Target: DUF370 domain-containing protein, from Clostridia. Sequence: MYLHIGRDMIVPQEEIVAIIDIDLSRKSDLTREFLQVAEVEGALQAVAKDEEPKSCIITTSKVYLSSISSATLLKRAESGKLNLF
Binder: a 94-residue minibinder, the first working design. Sequence: MSAEELIRLLEELEEELKRNPNLYEEFKEALRKAEEILEEMAKELGIVVPFPFEIFAESAIRRGRGDAEYMRRVLRTVRDVLRILAEIIELKNQ

Modelled complex:
């Protein structure tokens, strides 16, 4: 099962650990360092480079920056639970 | 248990998995503890934990029962999220 996180990007649900509001992450030195390491390692991916990111999706393989809010992504995840086969 | 204690547990279990791939039950219990603490943090911060961590345990079974590499990736990622959230909570309380 997958979560749609913007544009044509989908992420396997089994990889998603947390979705953080981007404004919260901007205040944290540790989050900034985490994102910097991810970027250097090639594990940071902006879903829509020409749009302002609203959420940070932390997965076991990559960190995604999405223009879709964390609240909206949660609603999608809840709607998709019935498709867990 | 405290977030600091849980972080150490996750680190130890990740290391043990390098030597012993048969730690699925320990992995599952660590996930249960981590989810409980993350949900408490999420209430305080308005952060989203979108899927129950049981999905990681189910996925580990599908990957060949005790896929140590997958379990280690999950443990490491959860540890990193816990560290980030703990710092954010401290910053909000200042």
């Amino acid at each position: 099962m997958y979560l749609h996180i913007g544009r044509d990007m989908i992420v396997p649900q089994e990889e998603i650990v947390a979705i953080i509001d981007i404004d919260l992450s901007r205040k944290s030195d540790l989050t900034r360092e985490f994102l910097q390491v991810a970027e250097v390692e090639g594990a940071l991916q902006a879903v829509a480079k020409d749009e302002e990111p609203k959420s940070c999706i932390i997965t076991t393989s990559k960190v995604y920056l999405s223009s879709i809010s964390s609240a909206t992504l949660l609603k999608r995840a809840e709607s998709g639970k019935l498709n867990l086969f | 248990m405290s977030a600091e204690e849980l972080i150490r547990l996750l680190e130890e279990l990740e290391e043990e998995l390098k030597r012993n791939p048969n730690l699925y039950e320990e992995f599952k219990e660590a996930l249960r503890k981590a989810e409980e603490i993350l949900e408490e943090m999420a209430k305080e911060l308005g952060i989203v934990v979108p899927f129950p961590f049981e999905i990681f345990a189910e996925s580990a079974i599908r990957r060949g029962r005790g896929d140590a590499e997958y379990m280690r990736r999950v443990l490491r990622t959860v540890r990193d999220v816990l560290r980030i959230l703990a710092e954010i909570i401290e910053l909000k309380n200042q």

Every structure and every binding outcome below is a computed prediction from modelled complexes of the two proteins, not a laboratory measurement.

## Step 1: F56K with T77Y

In the binder, F56 on helix 3 becomes lysine and T77 on helix 4 becomes tyrosine. How does the pair affect predicted binding?

Prediction: The pair is predicted to be strongly deleterious, so the working design stays as it was. There, F56 lies against target residues E14, E15, I16 and V17, while T77 touches target V17 and T60. With both substitutions, the model gives no reliable placement, so no new contacts can be read. Swapping a large aromatic ring for a charged chain probably costs nonpolar contact, but T77Y changes at the same time and the blame cannot be divided.

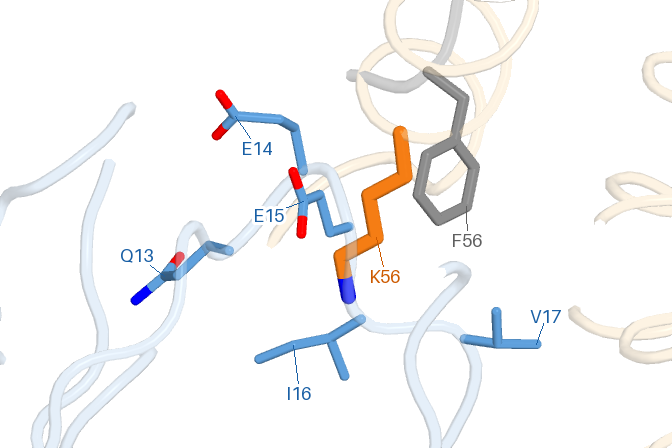
Close-up of F56K, with the old side chain in gray, the new one in orange and target residues Q13, E14, E15, I16 and V17 in blue. In every panel, a dashed line is a polar contact in that particular model; the text goes by what most predictions agree on, which may be fewer bonds.

## Step 2: R73Q

R73, on binder helix 4, becomes glutamine, losing its positive charge but staying polar. What follows?

Prediction: This substitution is predicted to be neutral, and it is not carried forward. R73 only grazes target T60, and Q73 does the same. Small gains appear elsewhere: the backbone of binder P50 hydrogen-bonds to target K81, binder F51 rests against K81, and binder E87 touches target S28. None of this shifts the prediction noticeably. The charge at position 73 probably matters little because the side chain has so slight a contact to begin with.

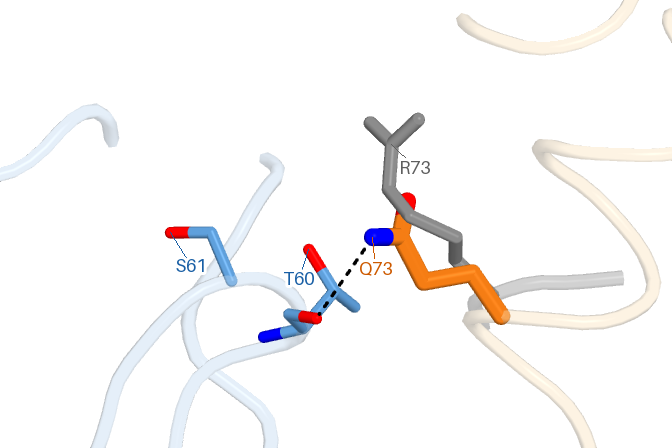
Close-up of R73Q, with target residues T60 and S61 drawn.

## Step 3: R62L

R62 on binder helix 3 becomes leucine, trading a positive charge for a nonpolar side chain. Does the complex suffer?

Prediction: The substitution is expected to leave affinity about where it was, and the working design keeps R62. The arginine forms a salt bridge with target E14, and L62 has no lasting contact with the target. Losing a charge pair might be expected to hurt. A likely reason it does not is that the neighboring binder residue, R63, also pairs with E14 in the working design.

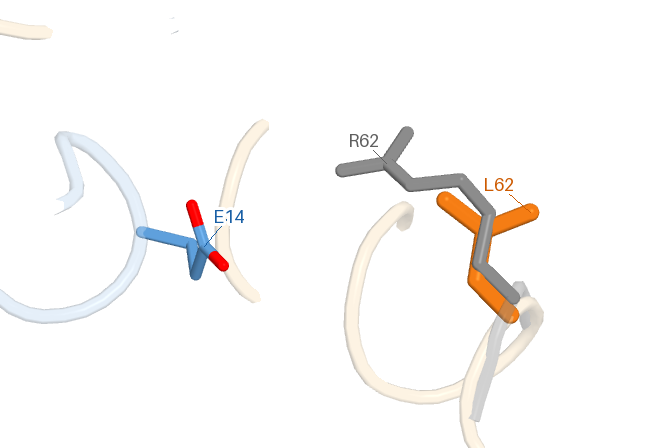
Close-up of R62L, with target residue E14 drawn.

## Step 4: D80E

D80 on binder helix 4 becomes glutamate, which has the same charge on a slightly longer side chain. Is that enough to matter?

Prediction: It is predicted to be harmless, neither helping nor hurting, and D80 remains. The aspartate sits against target F34, and E80 keeps that same contact. The two side chains share their negative charge and differ by little in size, which probably explains why the model hardly distinguishes them.

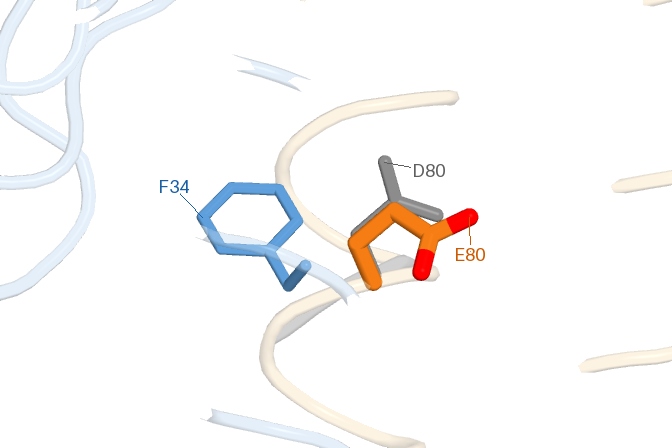
Close-up of D80E, with target residue F34 drawn.

## Step 5: F51S with R83K

F51 at the start of binder helix 3 becomes serine, and R83 on helix 4 becomes lysine. What does the pair do?

Prediction: Together they are predicted to be neutral, and neither is kept. F51 covers target L3, Q13, I16 and A77; S51 gives up that nonpolar contact and hydrogen-bonds to the backbone of Q13 instead. At position 83, both arginine and lysine only brush target L30. Around them, binder R63 gains a salt bridge with target E15, binder F56 trades I16 for T60, binder I55 leaves Q13, and binder Y70 switches its hydrogen bond from the backbone of E14 to T60. The new polar contacts may offset the lost ring.

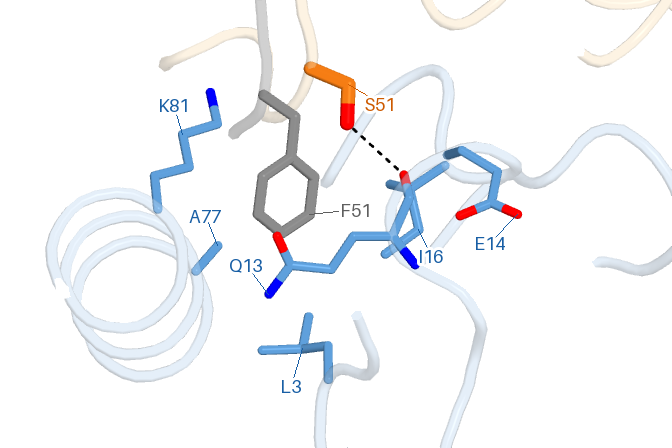
Close-up of F51S, with target residues L3, Q13, E14, I16, A77 and K81 drawn.

## Step 6: R73S with V81L

Two helix 4 residues of the binder change: R73 becomes serine and V81 becomes leucine. Which way does the prediction go?

Prediction: Neither way; the pair is predicted to be neutral and is set aside. S73 grazes target T60 just as R73 does. V81 fits against target A18 and I58, whereas L81 makes only light contact with V17 and A18. Binder F56 also loses its contact with target E15. Valine and leucine are both nonpolar, which may be why this looser arrangement is tolerated.

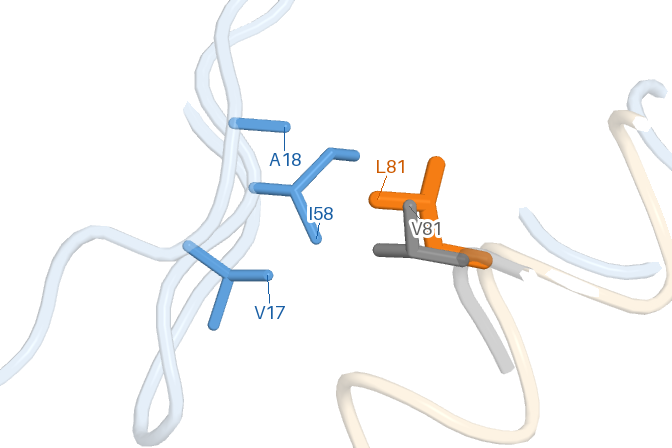
Close-up of V81L, with target residues V17, A18 and I58 drawn.

## Step 7: F56N with V81E

F56 on binder helix 3 becomes asparagine, and V81 on helix 4 becomes glutamate. How does the complex fare?

Prediction: The pair is predicted to destabilize the complex severely, and the working design is unchanged. F56 normally contacts target E14, E15, I16 and V17, and V81 contacts target A18 and I58. The variant's pose is too uncertain to say what replaces them. Both substitutions put polar groups where nonpolar ones were, a plausible reason for the drop, though the pair cannot show which one weighs more.

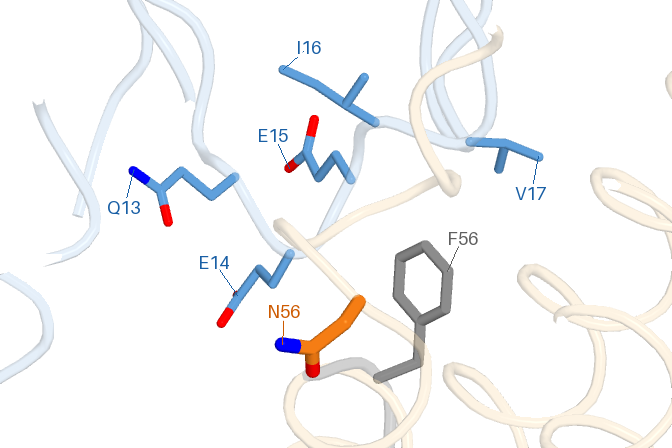
Close-up of F56N, laid onto the earlier design's pose, with target residues Q13, E14, E15, I16 and V17 drawn.

## Step 8: R83E

R83 on binder helix 4 becomes glutamate, reversing the charge. Is the reversal felt?

Prediction: Hardly; the substitution is predicted to be neutral, and R83 stays. The arginine has only a light contact with target L30, and E83 has no steady contact at all. Since L30 is nonpolar, it offers no charge for either side chain to pair with, which probably makes the sign of the charge unimportant here.

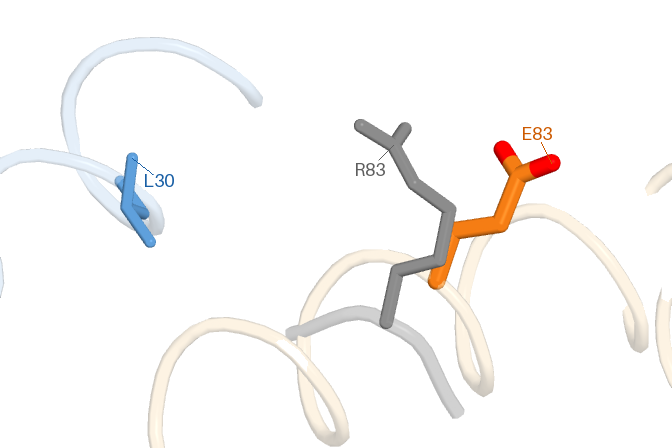
Close-up of R83E, with target residue L30 drawn.

## Step 9: Y70L with L91I

On binder helix 4, Y70 becomes leucine and L91 becomes isoleucine. What is the expected effect?

Prediction: The pair is expected to reduce affinity, so both original residues remain. Y70 hydrogen-bonds to the backbone of target E14, and L70 makes no steady contact. I91 still touches target K27 lightly and adds a slight contact with S28. Binder E87 gains contact with S28 and a hydrogen bond to the backbone of D29, while binder I55 loses Q13. Leucine has no hydroxyl with which to replace tyrosine's hydrogen bond, a possible cause, but the two substitutions are not separated.

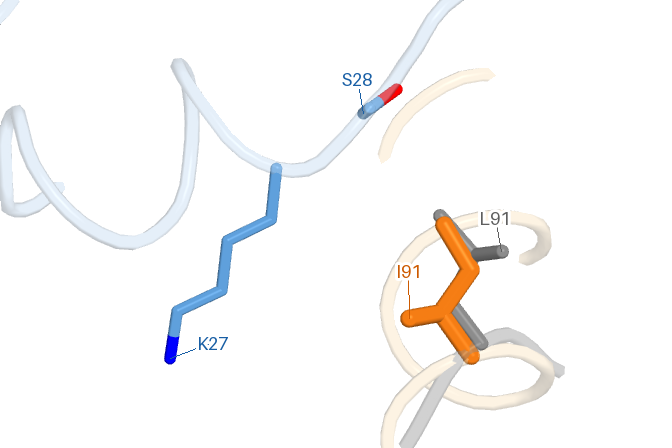
Close-up of L91I, with target residues K27 and S28 drawn.

## Step 10: F56R with I84T

F56 on binder helix 3 becomes arginine, and I84 on helix 4 becomes threonine. Can the complex absorb both?

Prediction: It is not expected to: the pair is predicted to be strongly harmful, and it is dropped. F56 contacts target E14, E15, I16 and V17, and I84 contacts target T31 and F34. Again the modelled placement is too unsure for new contacts to be trusted. Arginine could in principle pair with the nearby glutamates, yet the prediction still falls. This is the third poor result for a polar residue at 56, each time with a different partner, so the loss of the aromatic ring is the likely common factor.

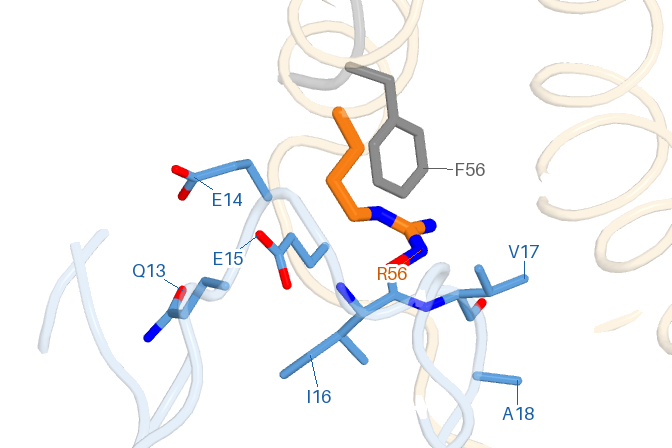
Close-up of F56R, with target residues Q13, E14, E15, I16, V17 and A18 drawn.

## Step 11: I84V

I84 on binder helix 4 becomes valine, a slightly smaller nonpolar residue. What changes?

Prediction: Very little; the substitution is predicted to be neutral and is not carried forward. V84 keeps the contacts I84 has with target T31 and F34. Elsewhere, target K81 receives a hydrogen bond from the backbone of binder P50 and a contact from binder F51. Because valine remains nonpolar and close in size, it probably serves this spot about as well.

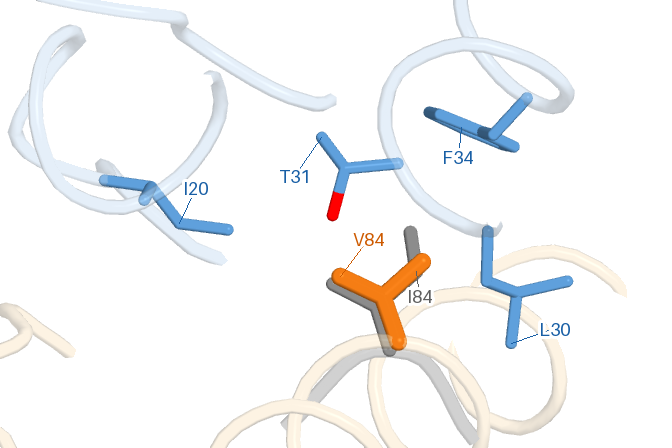
Close-up of I84V, with target residues I20, L30, T31 and F34 drawn.

## Step 12: V48M with V81W

V48 in a binder loop becomes methionine, and V81 on helix 4 becomes tryptophan. Do the larger side chains pay off?

Prediction: No, the pair is predicted to be deleterious, and the working design keeps both valines. V48 shares a backbone-to-backbone hydrogen bond with target I19 and touches I19, S70 and L74; M48 holds no steady contact. W81 reaches more of the target than V81 does, touching V17, A18, I20 and I58. Meanwhile binder V74 loses T60 and binder V78 loses V17. Tryptophan's bulk may crowd out these neighbors, though V48M could also contribute.

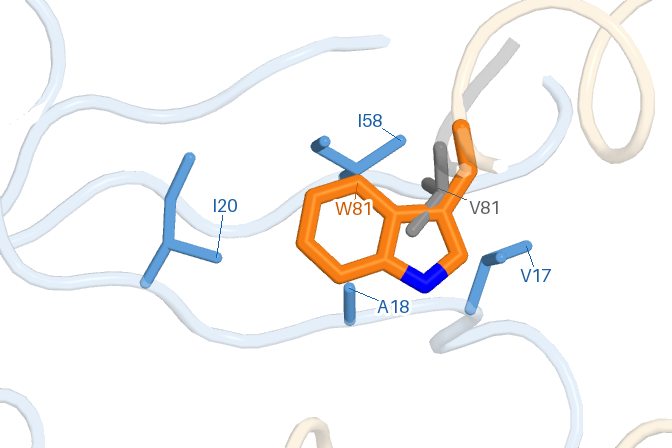
Close-up of V81W, with target residues V17, A18, I20 and I58 drawn.

## Step 13: R62Y

R62 on binder helix 3 becomes tyrosine, giving up its charge for an aromatic ring. Does the ring help?

Prediction: It is predicted to be neither helpful nor harmful, and R62 is retained. The salt bridge with target E14 disappears, and Y62 finds no steady contact in exchange. Binder I47 also loses its contact with target I20. As with R62L, the neighboring R63 may make the charge at 62 dispensable.

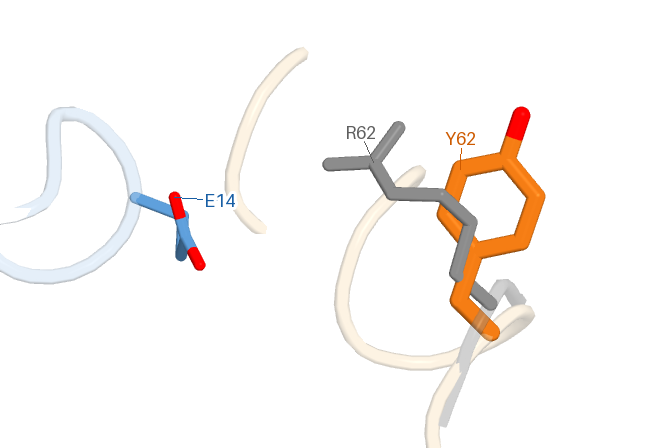
Close-up of R62Y, with target residue E14 drawn.

## Step 14: R83H

R83 on binder helix 4 becomes histidine, a smaller and aromatic side chain. What is the effect?

Prediction: Affinity is expected to be essentially unchanged, and the substitution is not adopted. Both R83 and H83 make only a glancing contact with target L30. With so little contact at stake, the change of side chain probably has little to act on.

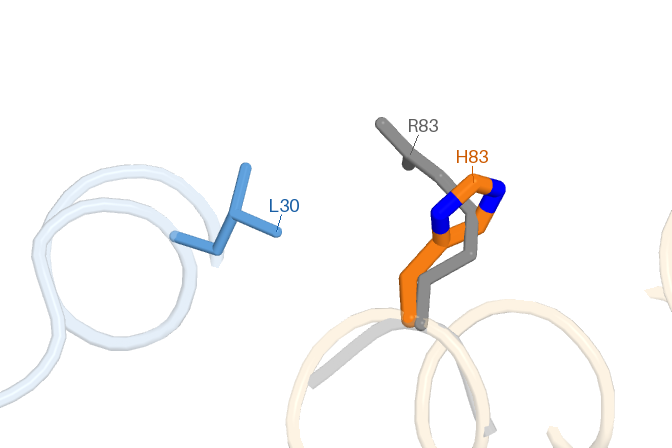
Close-up of R83H, with target residue L30 drawn.

## Step 15: R83K

R83 on binder helix 4 becomes lysine, this time alone, with the positive charge preserved. Does it matter?

Prediction: The substitution is predicted to be neutral, and the arginine stays. K83 touches target L30 as lightly as R83 does, and binder E87 gains a contact with target S28. Keeping the charge gives the same result as reversing it did, which suggests that charge is not what position 83 contributes.

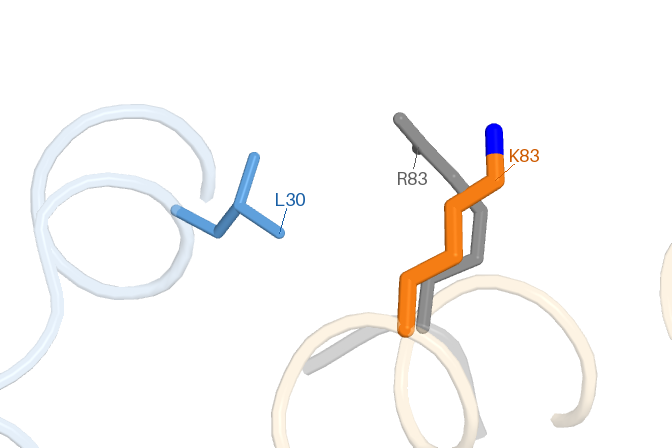
Close-up of R83K, with target residue L30 drawn.

## Step 16: R83V with E87V

Two charged residues on binder helix 4, R83 and E87, both become valine. Does a more nonpolar surface suit the target?

Prediction: Not here; the pair is predicted to be harmful and is rejected. V83 does gain firmer contact with target L30. But E87 hydrogen-bonds to target S28 and to the backbone of L30, and V87 only skims those residues. Other contacts move too: binder R63 gains a salt bridge with target E15, while binder F51 loses I16 and A77. Valine's side chain cannot hydrogen-bond, so E87V is the likelier cause, although it is not tested alone.

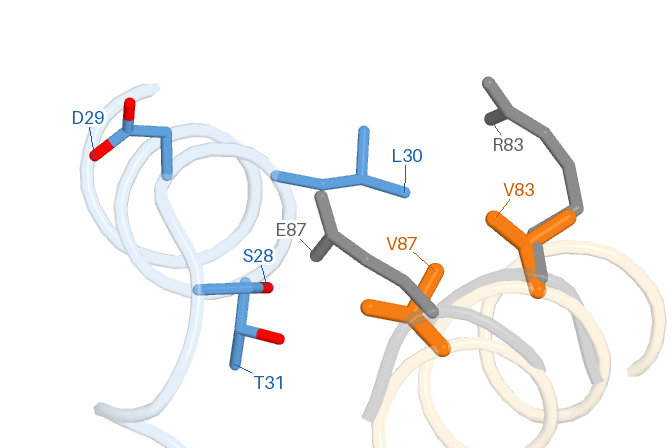
Close-up of R83V and E87V, with target residues S28, D29, L30 and T31 drawn.

## Step 17: V48I with P50S

V48 in the binder loop becomes isoleucine, and P50 at the start of helix 3 becomes serine. How does the pair fare?

Prediction: The pair is predicted to be beneficial, and both substitutions enter the working design. Locally, contact shrinks: V48's backbone hydrogen bond with target I19 goes, P50 leaves I16 and I19, and I48 and S50 only skim L74. Elsewhere, binder R63 gains a salt bridge with target E15, R73 a hydrogen bond to the backbone of T60, and F56 a contact with T60. Binder I47 loses I20, I55 loses Q13, and Y70 loses its hydrogen bond to the E14 backbone. The added polar contacts may account for the gain, but the credit cannot be split.

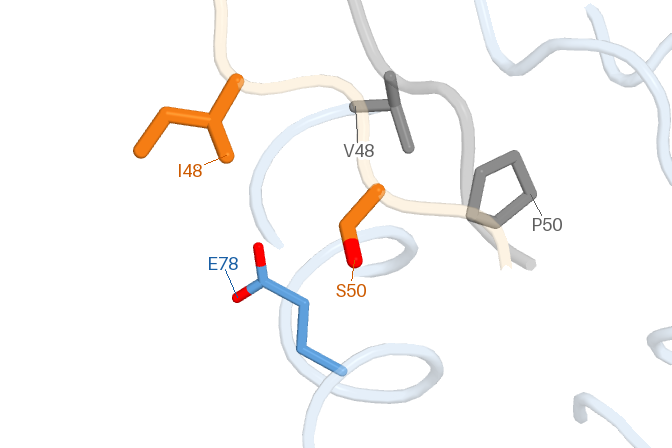
Close-up of V48I and P50S, with the old binder laid onto the new pose and target residue E78 drawn.

## Step 18: I47D

Starting from the design with I48 and S50, loop residue I47 of the binder becomes aspartate. What does a negative charge do here?

Prediction: It is predicted to stabilize the complex further, so D47 joins I48 and S50. In the working design I47 rests against target L24; D47 only grazes L74. Binder F53 gains contact with target V17, while binder V74 loses T60. One contact gained for two lost does not clearly explain the improvement.

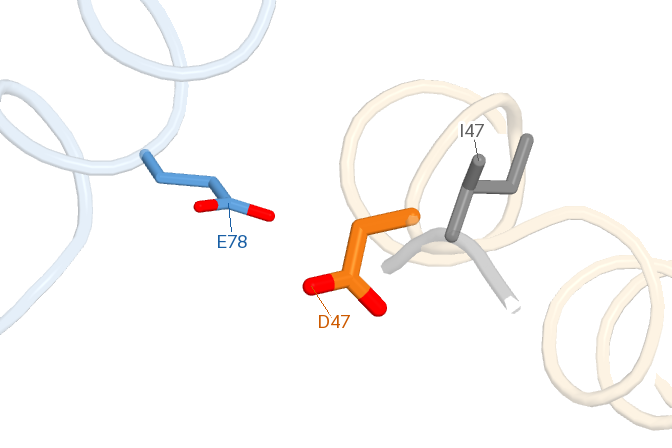
Close-up of I47D, with the old binder laid onto the new pose and target residue E78 drawn.

## The design after all steps

The best design carries I47D, V48I and P50S, and its predicted improvement over the starting binder is large. Sequence: MSAEELIRLLEELEEELKRNPNLYEEFKEALRKAEEILEEMAKELGDIVSFPFEIFAESAIRRGRGDAEYMRRVLRTVRDVLRILAEIIELKNQ

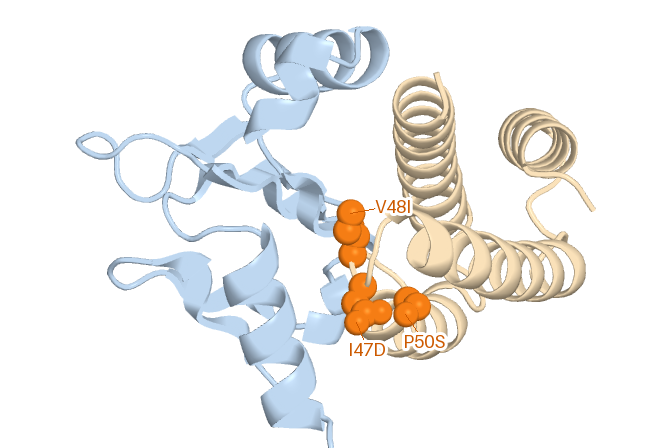
The whole final complex, with the target in pale blue, the binder in pale orange and the side chains that differ from the start as orange spheres.

## What this target wants from a binder

The predictions favor an aromatic residue at binder position 56, against target E15, I16, V17 and T60. Lysine, asparagine and arginine there all accompany large predicted losses, always beside a second substitution. Nearby, R63 supplies a positive charge for the target's glutamates, while position 62 tolerates losing its own.

On helix 4, medium-sized nonpolar residues suit positions 81 and 84, facing target V17, A18 and I58, and L30, T31 and F34. Valine works at 84 and leucine is tolerated at 81; tryptophan or glutamate at 81, and threonine at 84, appear only in pairs that do worse. E87 is best left able to hydrogen-bond with target S28 and the backbone around L30. Y70 deserves caution: its replacement coincides with a loss, yet the best design does without its hydrogen bond to E14.

Positions 73 and 83 are permissive, as their light contacts suggest, and D80 accepts glutamate. In the loop leading into helix 3, aspartate at 47 is favored, as is the combination of isoleucine at 48 and serine at 50. These gains come with less local contact, a reminder that counting a residue's own contacts does not always predict its value.